Researcher: A phenylalanine on one of the target's helices sits in a site made of helix and loop residues. The target is a bifunctional inhibitor/plant lipid transfer protein/seed storage helical domain-containing protein from Magnoliopsida, and the binder is a nanobody.

Target sequence: MKHFKSLTMLVLALMLLERVRSLEEQQVPIPTCASTFFSALIQLIPCRAAVAPFSPIPPSEACCNSLKALGQPCLCVLVNGPPISGVDRNMALQLPEKCTANFEPCDTMN

Starting nanobody: EVQLVESGGGLVQPGGSLTLSCAASGFTISNYIMAWYRQAPGKKRELVAGVIFEDWKLYMDSVKGRFTISRDNAKNSVYLQMNSLRAEDTAVYYCAAWPLAPPPLRYWGQGTLVTVSS

The two are predicted to dock like this:
Amino acid sequence: MKHFKSLTMLVLALMLLERVRSLEEQQVPIPTCASTFFSALIQLIPCRAAVAPFSPIPPSEACCNSLKALGQPCLCVLVNGPPISGVDRNMALQLPEKCTANFEPCDTMN
Amino acid sequence: EVQLVESGGGLVQPGGSLTLSCAASGFTISNYIMAWYRQAPGKKRELVAGVIFEDWKLYMDSVKGRFTISRDNAKNSVYLQMNSLRAEDTAVYYCAAWPLAPPPLRYWGQGTLVTVSS
Repeated sequence: MKHFKSLTMLVLALMLLERVRSLEEQQVPIPTCASTFFSALIQLIPCRAAVAPFSPIPPSEACCNSLKALGQPCLCVLVNGPPISGVDRNMALQLPEKCTANFEPCDTMN
Repeated sequence: EVQLVESGGGLVQPGGSLTLSCAASGFTISNYIMAWYRQAPGKKRELVAGVIFEDWKLYMDSVKGRFTISRDNAKNSVYLQMNSLRAEDTAVYYCAAWPLAPPPLRYWGQGTLVTVSS
């Protein structure tokens, strides 16, 4: 009984230490877009109305939440990728400002 | 069961035209991104064209102006009209589908061969 409880506490401590090491490794990754082009594009479907050419429609809450979840690297992959009819590149580049997301500009990504 | 079946490939002269068809079964294409890929011998499979809804279309630069992707939701089919064909368009052409909702499993067809030769 006492030895079994001691081994259980040791296992729990080792599992917690492994979780801490795993979190530290996640803190180092350079932000890159892990999504495929189409997977990233799917995440921005809620923004469809806001990125149409000359659209006066502001981005919805769903659009802005999806943009923030997508992240700046993936937005830049989409914007710098093949042109999409129905999506205005400049309107898409304005989404972070309109959504009050603190994204760096994509023009530094060649 | 989900299937994508390509058809319309064949031998064609340079400058000629072909229409590829992709018939889908087991799912409704209206809820999917539909795309054409191609793989030439010794090369990686590459995206040729894609369509989301009826209005979001994209093309790789080398086919833009020559190829047109379209979808017919009523026939559950997607098409690739290929005009002004060149020898470098010779490849196996694959239809692919991405669901718009989870799970994000991509489906592939078996492919149809297009050969552009004199």

How do they meet?

Modeller: Every structure and binding effect here is inferred by computation, not measured. Numbering is sequential along each chain, with no antibody scheme. The target's helices present that phenylalanine, Phe38, along with Leu41, Ile42, Ile45 and Arg48, beside a loop spanning Pro82 to Val87. The binder's CDR1, CDR3 and framework gather around Phe38, while CDR2 reaches both helix and loop. Each trial is compared with the parent, the best design so far.

Researcher: What happens to binding with p.Ala35Met+p.Asp55Tyr?

Modeller: It probably deteriorates sharply. In the parent, CDR1 Ala35 touches target Phe38, and CDR2 Asp55 forms a salt bridge with target Arg48. The variant has no reliable placement. Methionine may crowd Phe38 and tyrosine lacks the negative charge, but their effects cannot be separated.

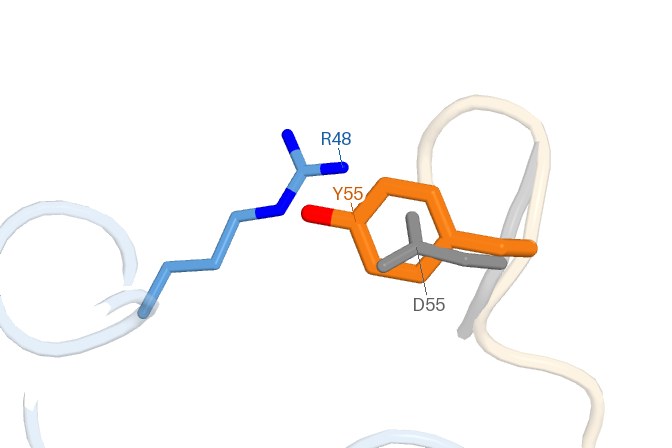
Binder p.Asp55Tyr is overlaid on the parent's pose near target Arg48, with the old side chain gray, the new one orange and the target blue. The close-ups each come from a single predicted structure, whose polar contacts are dashed; the text goes by what most predictions agree on, which may be fewer bonds.

Researcher: How does p.Asp55Tyr+p.Trp98Tyr compare with the parent?

Modeller: It probably underperforms by a wide margin. The acid facing target Arg48 goes again, and CDR3 Trp98, which rests against target Phe38 and Ile42, becomes a smaller aromatic. The new contacts are uncertain, and either substitution could be responsible.

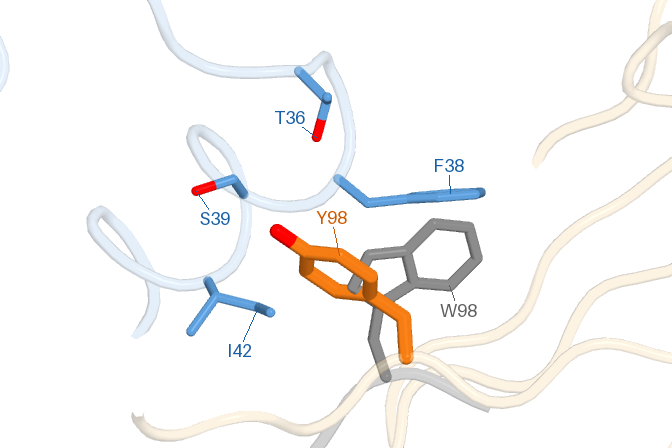
Binder p.Trp98Tyr is shown with target Phe38, Ser39 and Ile42.

Researcher: Is p.Phe53Asn likely to gain or lose affinity?

Modeller: It is predicted to lose a great deal. CDR2 Phe53 lies against target Ile45 and Arg48, and no dependable pose emerges with asparagine. A small polar amide presumably cannot replace a ring that covers both a hydrophobic side chain and part of an arginine.

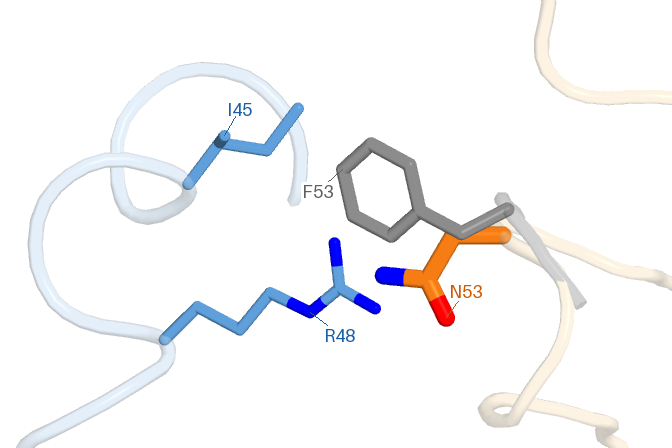
Binder p.Phe53Asn is overlaid on the parent's pose beside target Ile45 and Arg48.

Researcher: Suppose the binder carries p.Asp55Leu+p.Leu58Met. What happens?

Modeller: Binding is expected to weaken greatly. CDR2 Leu58 nestles between target Phe37 and Phe38 on the helix and Pro82 and Ile84 on the loop. The variant's pose is unresolved. Flexible methionine may fit that space less well, while leucine at 55 cannot form a salt bridge.

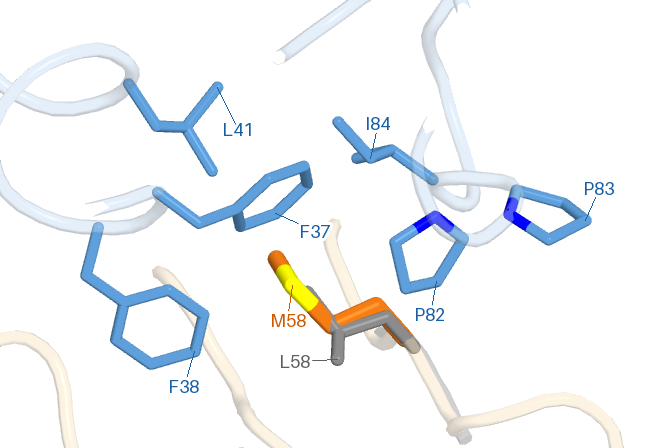
Binder p.Leu58Met is shown among target Phe37, Phe38, Pro82 and Ile84.

Researcher: What does p.Asp55Arg+p.Tyr59Gln do to binding?

Modeller: It probably deteriorates. Arginine puts a positive charge where the parent pairs with target Arg48, so repulsion is plausible. CDR2 Tyr59 only grazes target Pro82, but without a trustworthy pose or a separate trial, its part remains open.

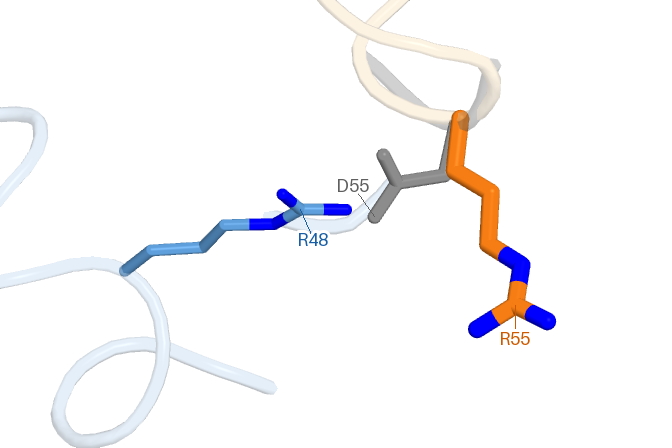
Binder p.Asp55Arg is overlaid on the parent's pose near target Arg48.

Researcher: How does p.Leu58Tyr fare against the parent?

Modeller: It probably underperforms badly, and it cannot be placed with confidence. The space that leucine fills between the target's helix and loop may be too tight or too nonpolar for a ring bearing a hydroxyl.

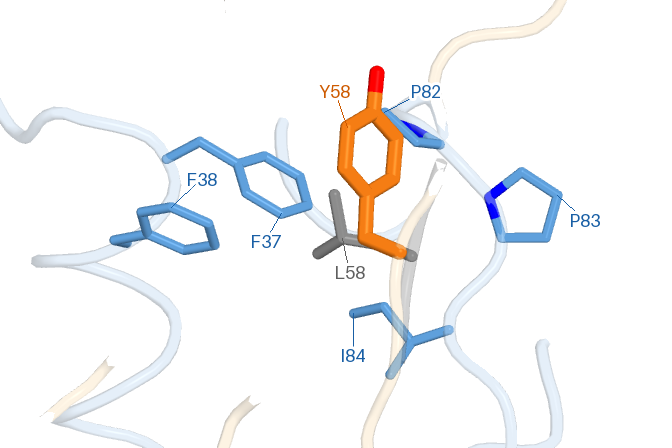
Binder p.Leu58Tyr is overlaid on the parent's pose among target Phe37, Phe38, Pro82 and Ile84.

Researcher: Does p.Asp55Tyr+p.Trp56Asn gain or lose affinity?

Modeller: A large loss is predicted. CDR2 Trp56 spans target Leu41 and Arg48 on the helical side and Ile84, Gly86 and Val87 in the loop. No clear pose remains. Asparagine seems too small to cover that surface, although the neighbouring acid disappears too.

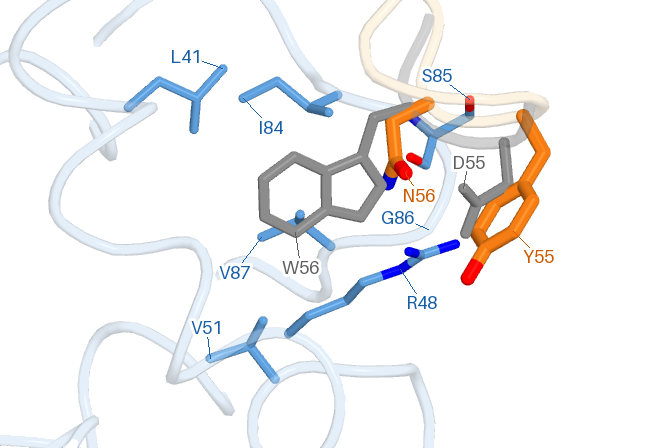
Binder p.Asp55Tyr+p.Trp56Asn is overlaid on the parent's pose with target Leu41, Arg48, Ile84 and Val87.

Researcher: Suppose the substitutions are p.Asp55Trp+p.Trp98Thr?

Modeller: Binding is expected to weaken severely. Tryptophan offers target Arg48 no countercharge, and threonine offers target Phe38 and Ile42 much less surface than Trp98 does. Both could contribute, but the variant's geometry is uncertain.

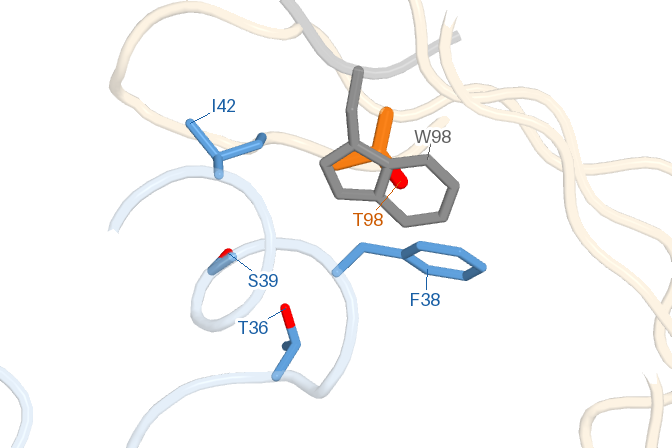
Binder p.Trp98Thr is shown with target Phe38, Ser39 and Ile42.

Researcher: What happens with p.Lys57Ile?

Modeller: Binding probably improves, and this variant becomes the parent. CDR2 residue 57 hydrogen bonds through its backbone to target Ser85 both before and after, while neighbouring Trp56 gains contact with target Ile45. Beta-branched isoleucine may steady an extended backbone, though the contacts do not establish that.

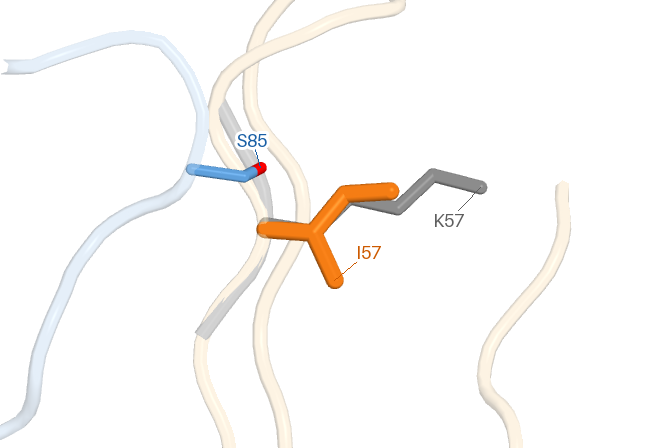
Binder p.Lys57Ile is shown beside target Ser85.

Researcher: How does p.Phe53Met+p.Leu58Met compare with this parent?

Modeller: It probably falls far short. The parent's Phe53 meets target Ile45 and Arg48, and its Leu58 meets target Phe38, Pro82 and Ile84. The methionines keep both positions hydrophobic yet give no reliable pose, suggesting that shape matters at one or both.

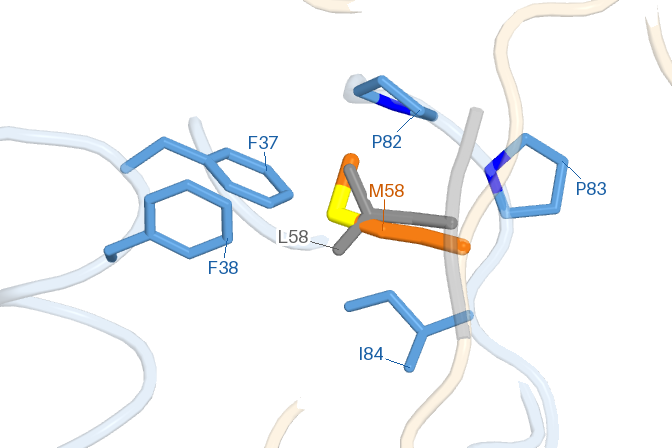
Binder p.Leu58Met is shown with target Phe37, Phe38, Pro82 and Ile84.

Researcher: Which way does affinity go with p.Asp55Glu+p.Trp56Phe?

Modeller: It is predicted to drop steeply. Charge and aromatic character survive, but a convincing pose does not. Glutamate may be too long for the pairing with target Arg48, or phenylalanine too small to span helix and loop as tryptophan does.

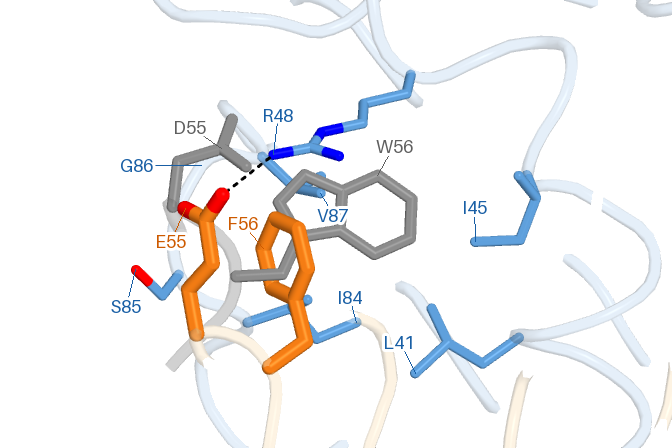
Binder p.Asp55Glu+p.Trp56Phe is shown with target Leu41, Ile45, Arg48 and Ile84.

Researcher: Suppose p.Phe53Pro+p.Trp56Glu is introduced?

Modeller: Binding is expected to weaken greatly. Both aromatics that meet target Ile45 and Arg48 are removed, and the new arrangement is unresolved. Proline may distort CDR2, and glutamate would bring charge to a largely hydrophobic surface.

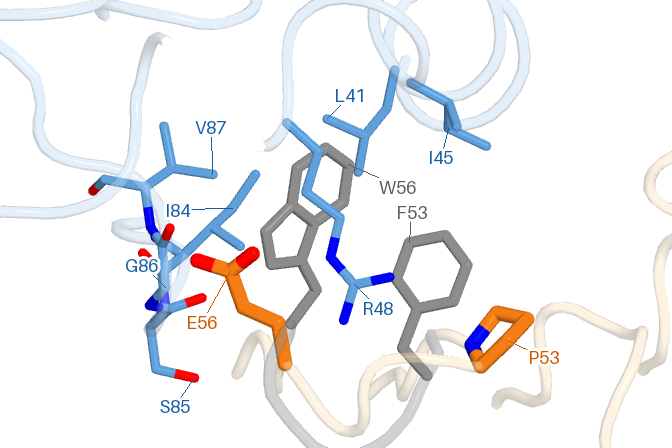
Binder p.Phe53Pro+p.Trp56Glu is overlaid on the parent's pose with target Leu41, Ile45, Arg48 and Ile84.

Researcher: What happens to binding with p.Leu58Asn?

Modeller: It probably deteriorates sharply, with no dependable placement. Asparagine is roughly leucine's shape but polar, and burying its amide against target Phe38, Pro82 and Ile84 is presumably costly. Together with tyrosine, it points to a need for a compact hydrophobe.

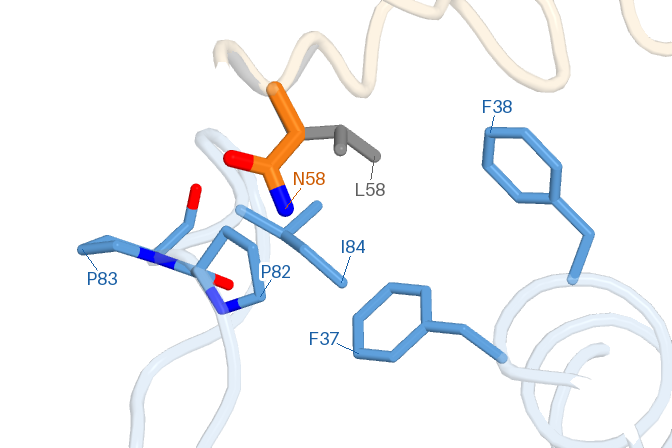
Binder p.Leu58Asn is overlaid on the parent's pose among target Phe38, Pro82 and Ile84.

Researcher: How does p.Ile57Trp compare?

Modeller: It probably matches the parent, which keeps Ile57. The backbone bonds to target Ser85 persist, and the ring adds contact with that serine. Binder Leu58 regains target Phe37, a contact of the starting design, while binder Trp56 loses target Ile45. These shifts may cancel.

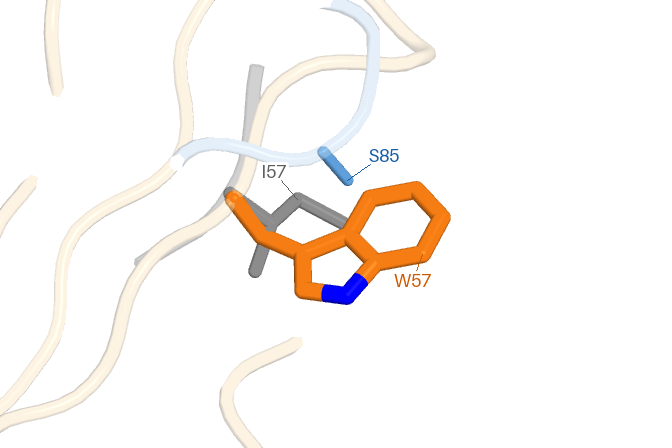
Binder p.Ile57Trp is shown beside target Ser85.

Researcher: Is p.Arg106Glu likely to gain or lose affinity?

Modeller: Likely neither; predicted affinity holds, and the parent stays. Neither side chain at this CDR3 position touches the target consistently, which may explain why reversing the charge matters so little.

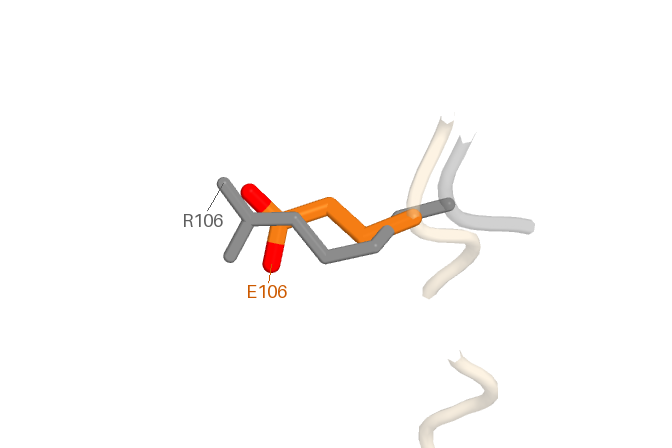
Binder p.Arg106Glu is shown with no target residue near enough to draw.

Researcher: Suppose the binder carries p.Trp56Leu+p.Trp98Gln?

Modeller: Much weaker binding is expected. In this parent, Trp56 bridges the target's helix and loop, and Trp98 touches target Phe38. The smaller replacements cannot be positioned reliably. Lost aromatic surface is a plausible cause, at either position or both.

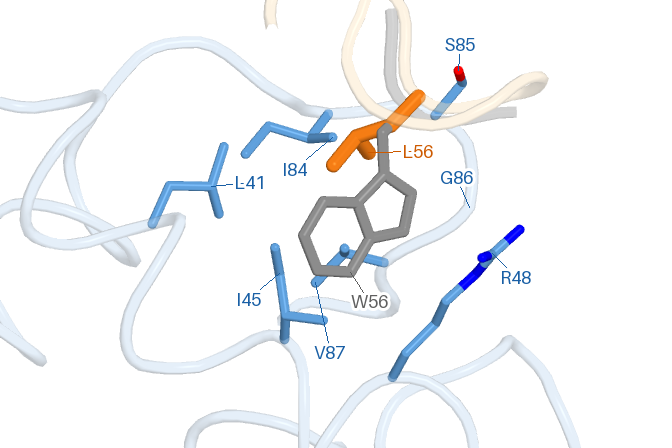
Binder p.Trp56Leu is overlaid on the parent's pose with target Leu41, Ile45, Arg48 and Ile84.

Researcher: What does p.Trp98Tyr+p.Ala101Lys do?

Modeller: Binding probably improves, and both substitutions pass into the parent. Where Trp98 meets only target Phe38, Tyr98 also reaches Ser39 and Ile42. CDR3 residue 101 makes no lasting contact as alanine or lysine. The broader contact may help, but this trial isolates neither substitution. It does suggest that the earlier predicted loss with Tyr98 owes more to p.Asp55Tyr, though the backgrounds differ.

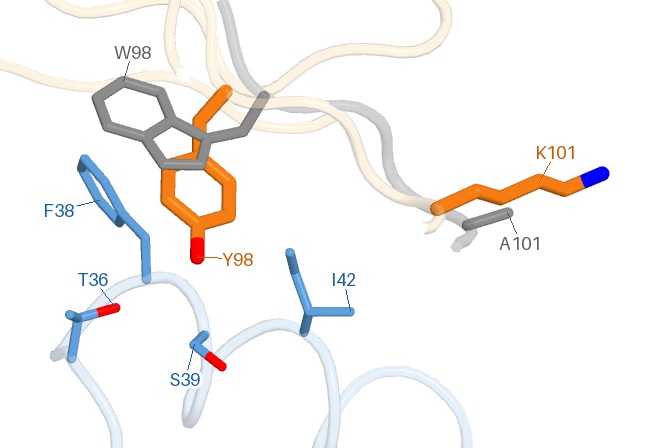
Binder p.Trp98Tyr+p.Ala101Lys is shown with target Phe38, Ser39 and Ile42.

Researcher: How does p.Asp55Tyr+p.Tyr59Leu fare against that parent?

Modeller: It probably underperforms by far. The parent's Asp55 pairs with target Arg48 and makes backbone hydrogen bonds with Ser85 and Gly86, whereas its Tyr59 merely brushes target Pro82 and Pro83. The variant has no settled pose. Losing the acid is the likelier cause, though unproven.

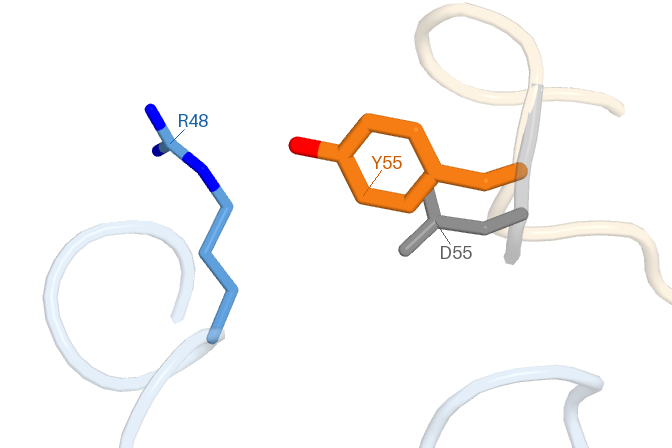
Binder p.Asp55Tyr is shown near target Arg48.

Researcher: Does p.Ile33Leu+p.Tyr98Trp gain or lose affinity?

Modeller: It is predicted to gain, and becomes the parent. CDR1 Leu33 keeps isoleucine's contacts with target Phe38 and Ile42. The restored Trp98 meets both as well but lacks tyrosine's contact with Ser39, and CDR3 Leu100 now reaches target Ile45. The pair may fit the helix better together, so this does not rank tryptophan above tyrosine on its own.

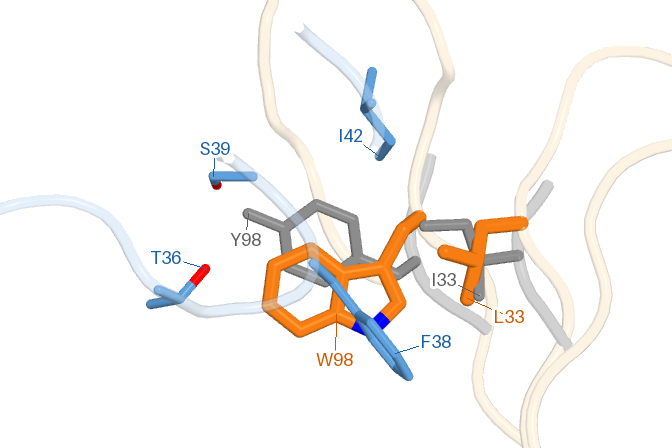
Binder p.Ile33Leu+p.Tyr98Trp is shown with target Phe38, Ser39 and Ile42.

Researcher: Which design ranks highest overall?

Modeller: That one, which differs from the start by p.Ile33Leu+p.Lys57Ile+p.Ala101Lys. Its predicted binding is far better than the start's, with moderate confidence in the modelled interface.

Final nanobody: EVQLVESGGGLVQPGGSLTLSCAASGFTISNYLMAWYRQAPGKKRELVAGVIFEDWILYMDSVKGRFTISRDNAKNSVYLQMNSLRAEDTAVYYCAAWPLKPPPLRYWGQGTLVTVSS

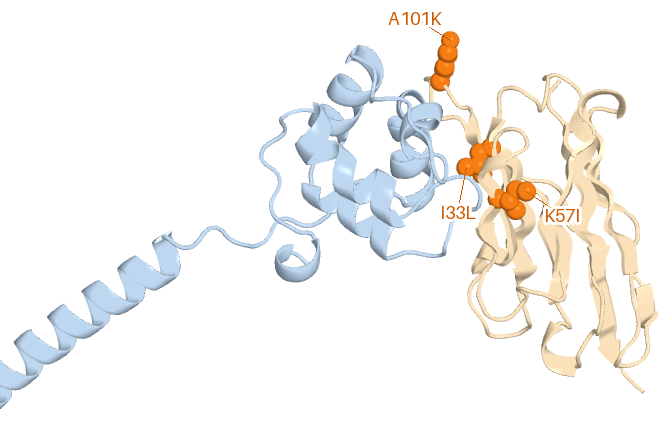
The whole complex shows the target in pale blue and the binder in pale orange, with the side chains from p.Ile33Leu+p.Lys57Ile+p.Ala101Lys as orange spheres.

Researcher: What does this target want from a binder?

Modeller: The predictions favor a hydrophobic surround for target Phe38, supplied by binder Leu33, Ala35, Tyr37, Leu47, Leu58 and an aromatic at 98, either tryptophan or tyrosine depending on context. Binder Leu100 extends that cover to target Ile42 and Ile45.

In CDR2, they favor Ile52 against target Leu41, Phe53 against target Ile45 and Arg48, Asp55 paired with that arginine, and broad Trp56 between helix and loop. Binder position 57 holds target Ser85 through its backbone and does better with isoleucine than lysine, with tryptophan about level with isoleucine.

The clearest things to avoid in the binder are asparagine at 53 and tyrosine or asparagine at 58. Every replacement of Asp55 or Trp56 also comes with a predicted loss, though always alongside another substitution, so the safer choice is to keep both.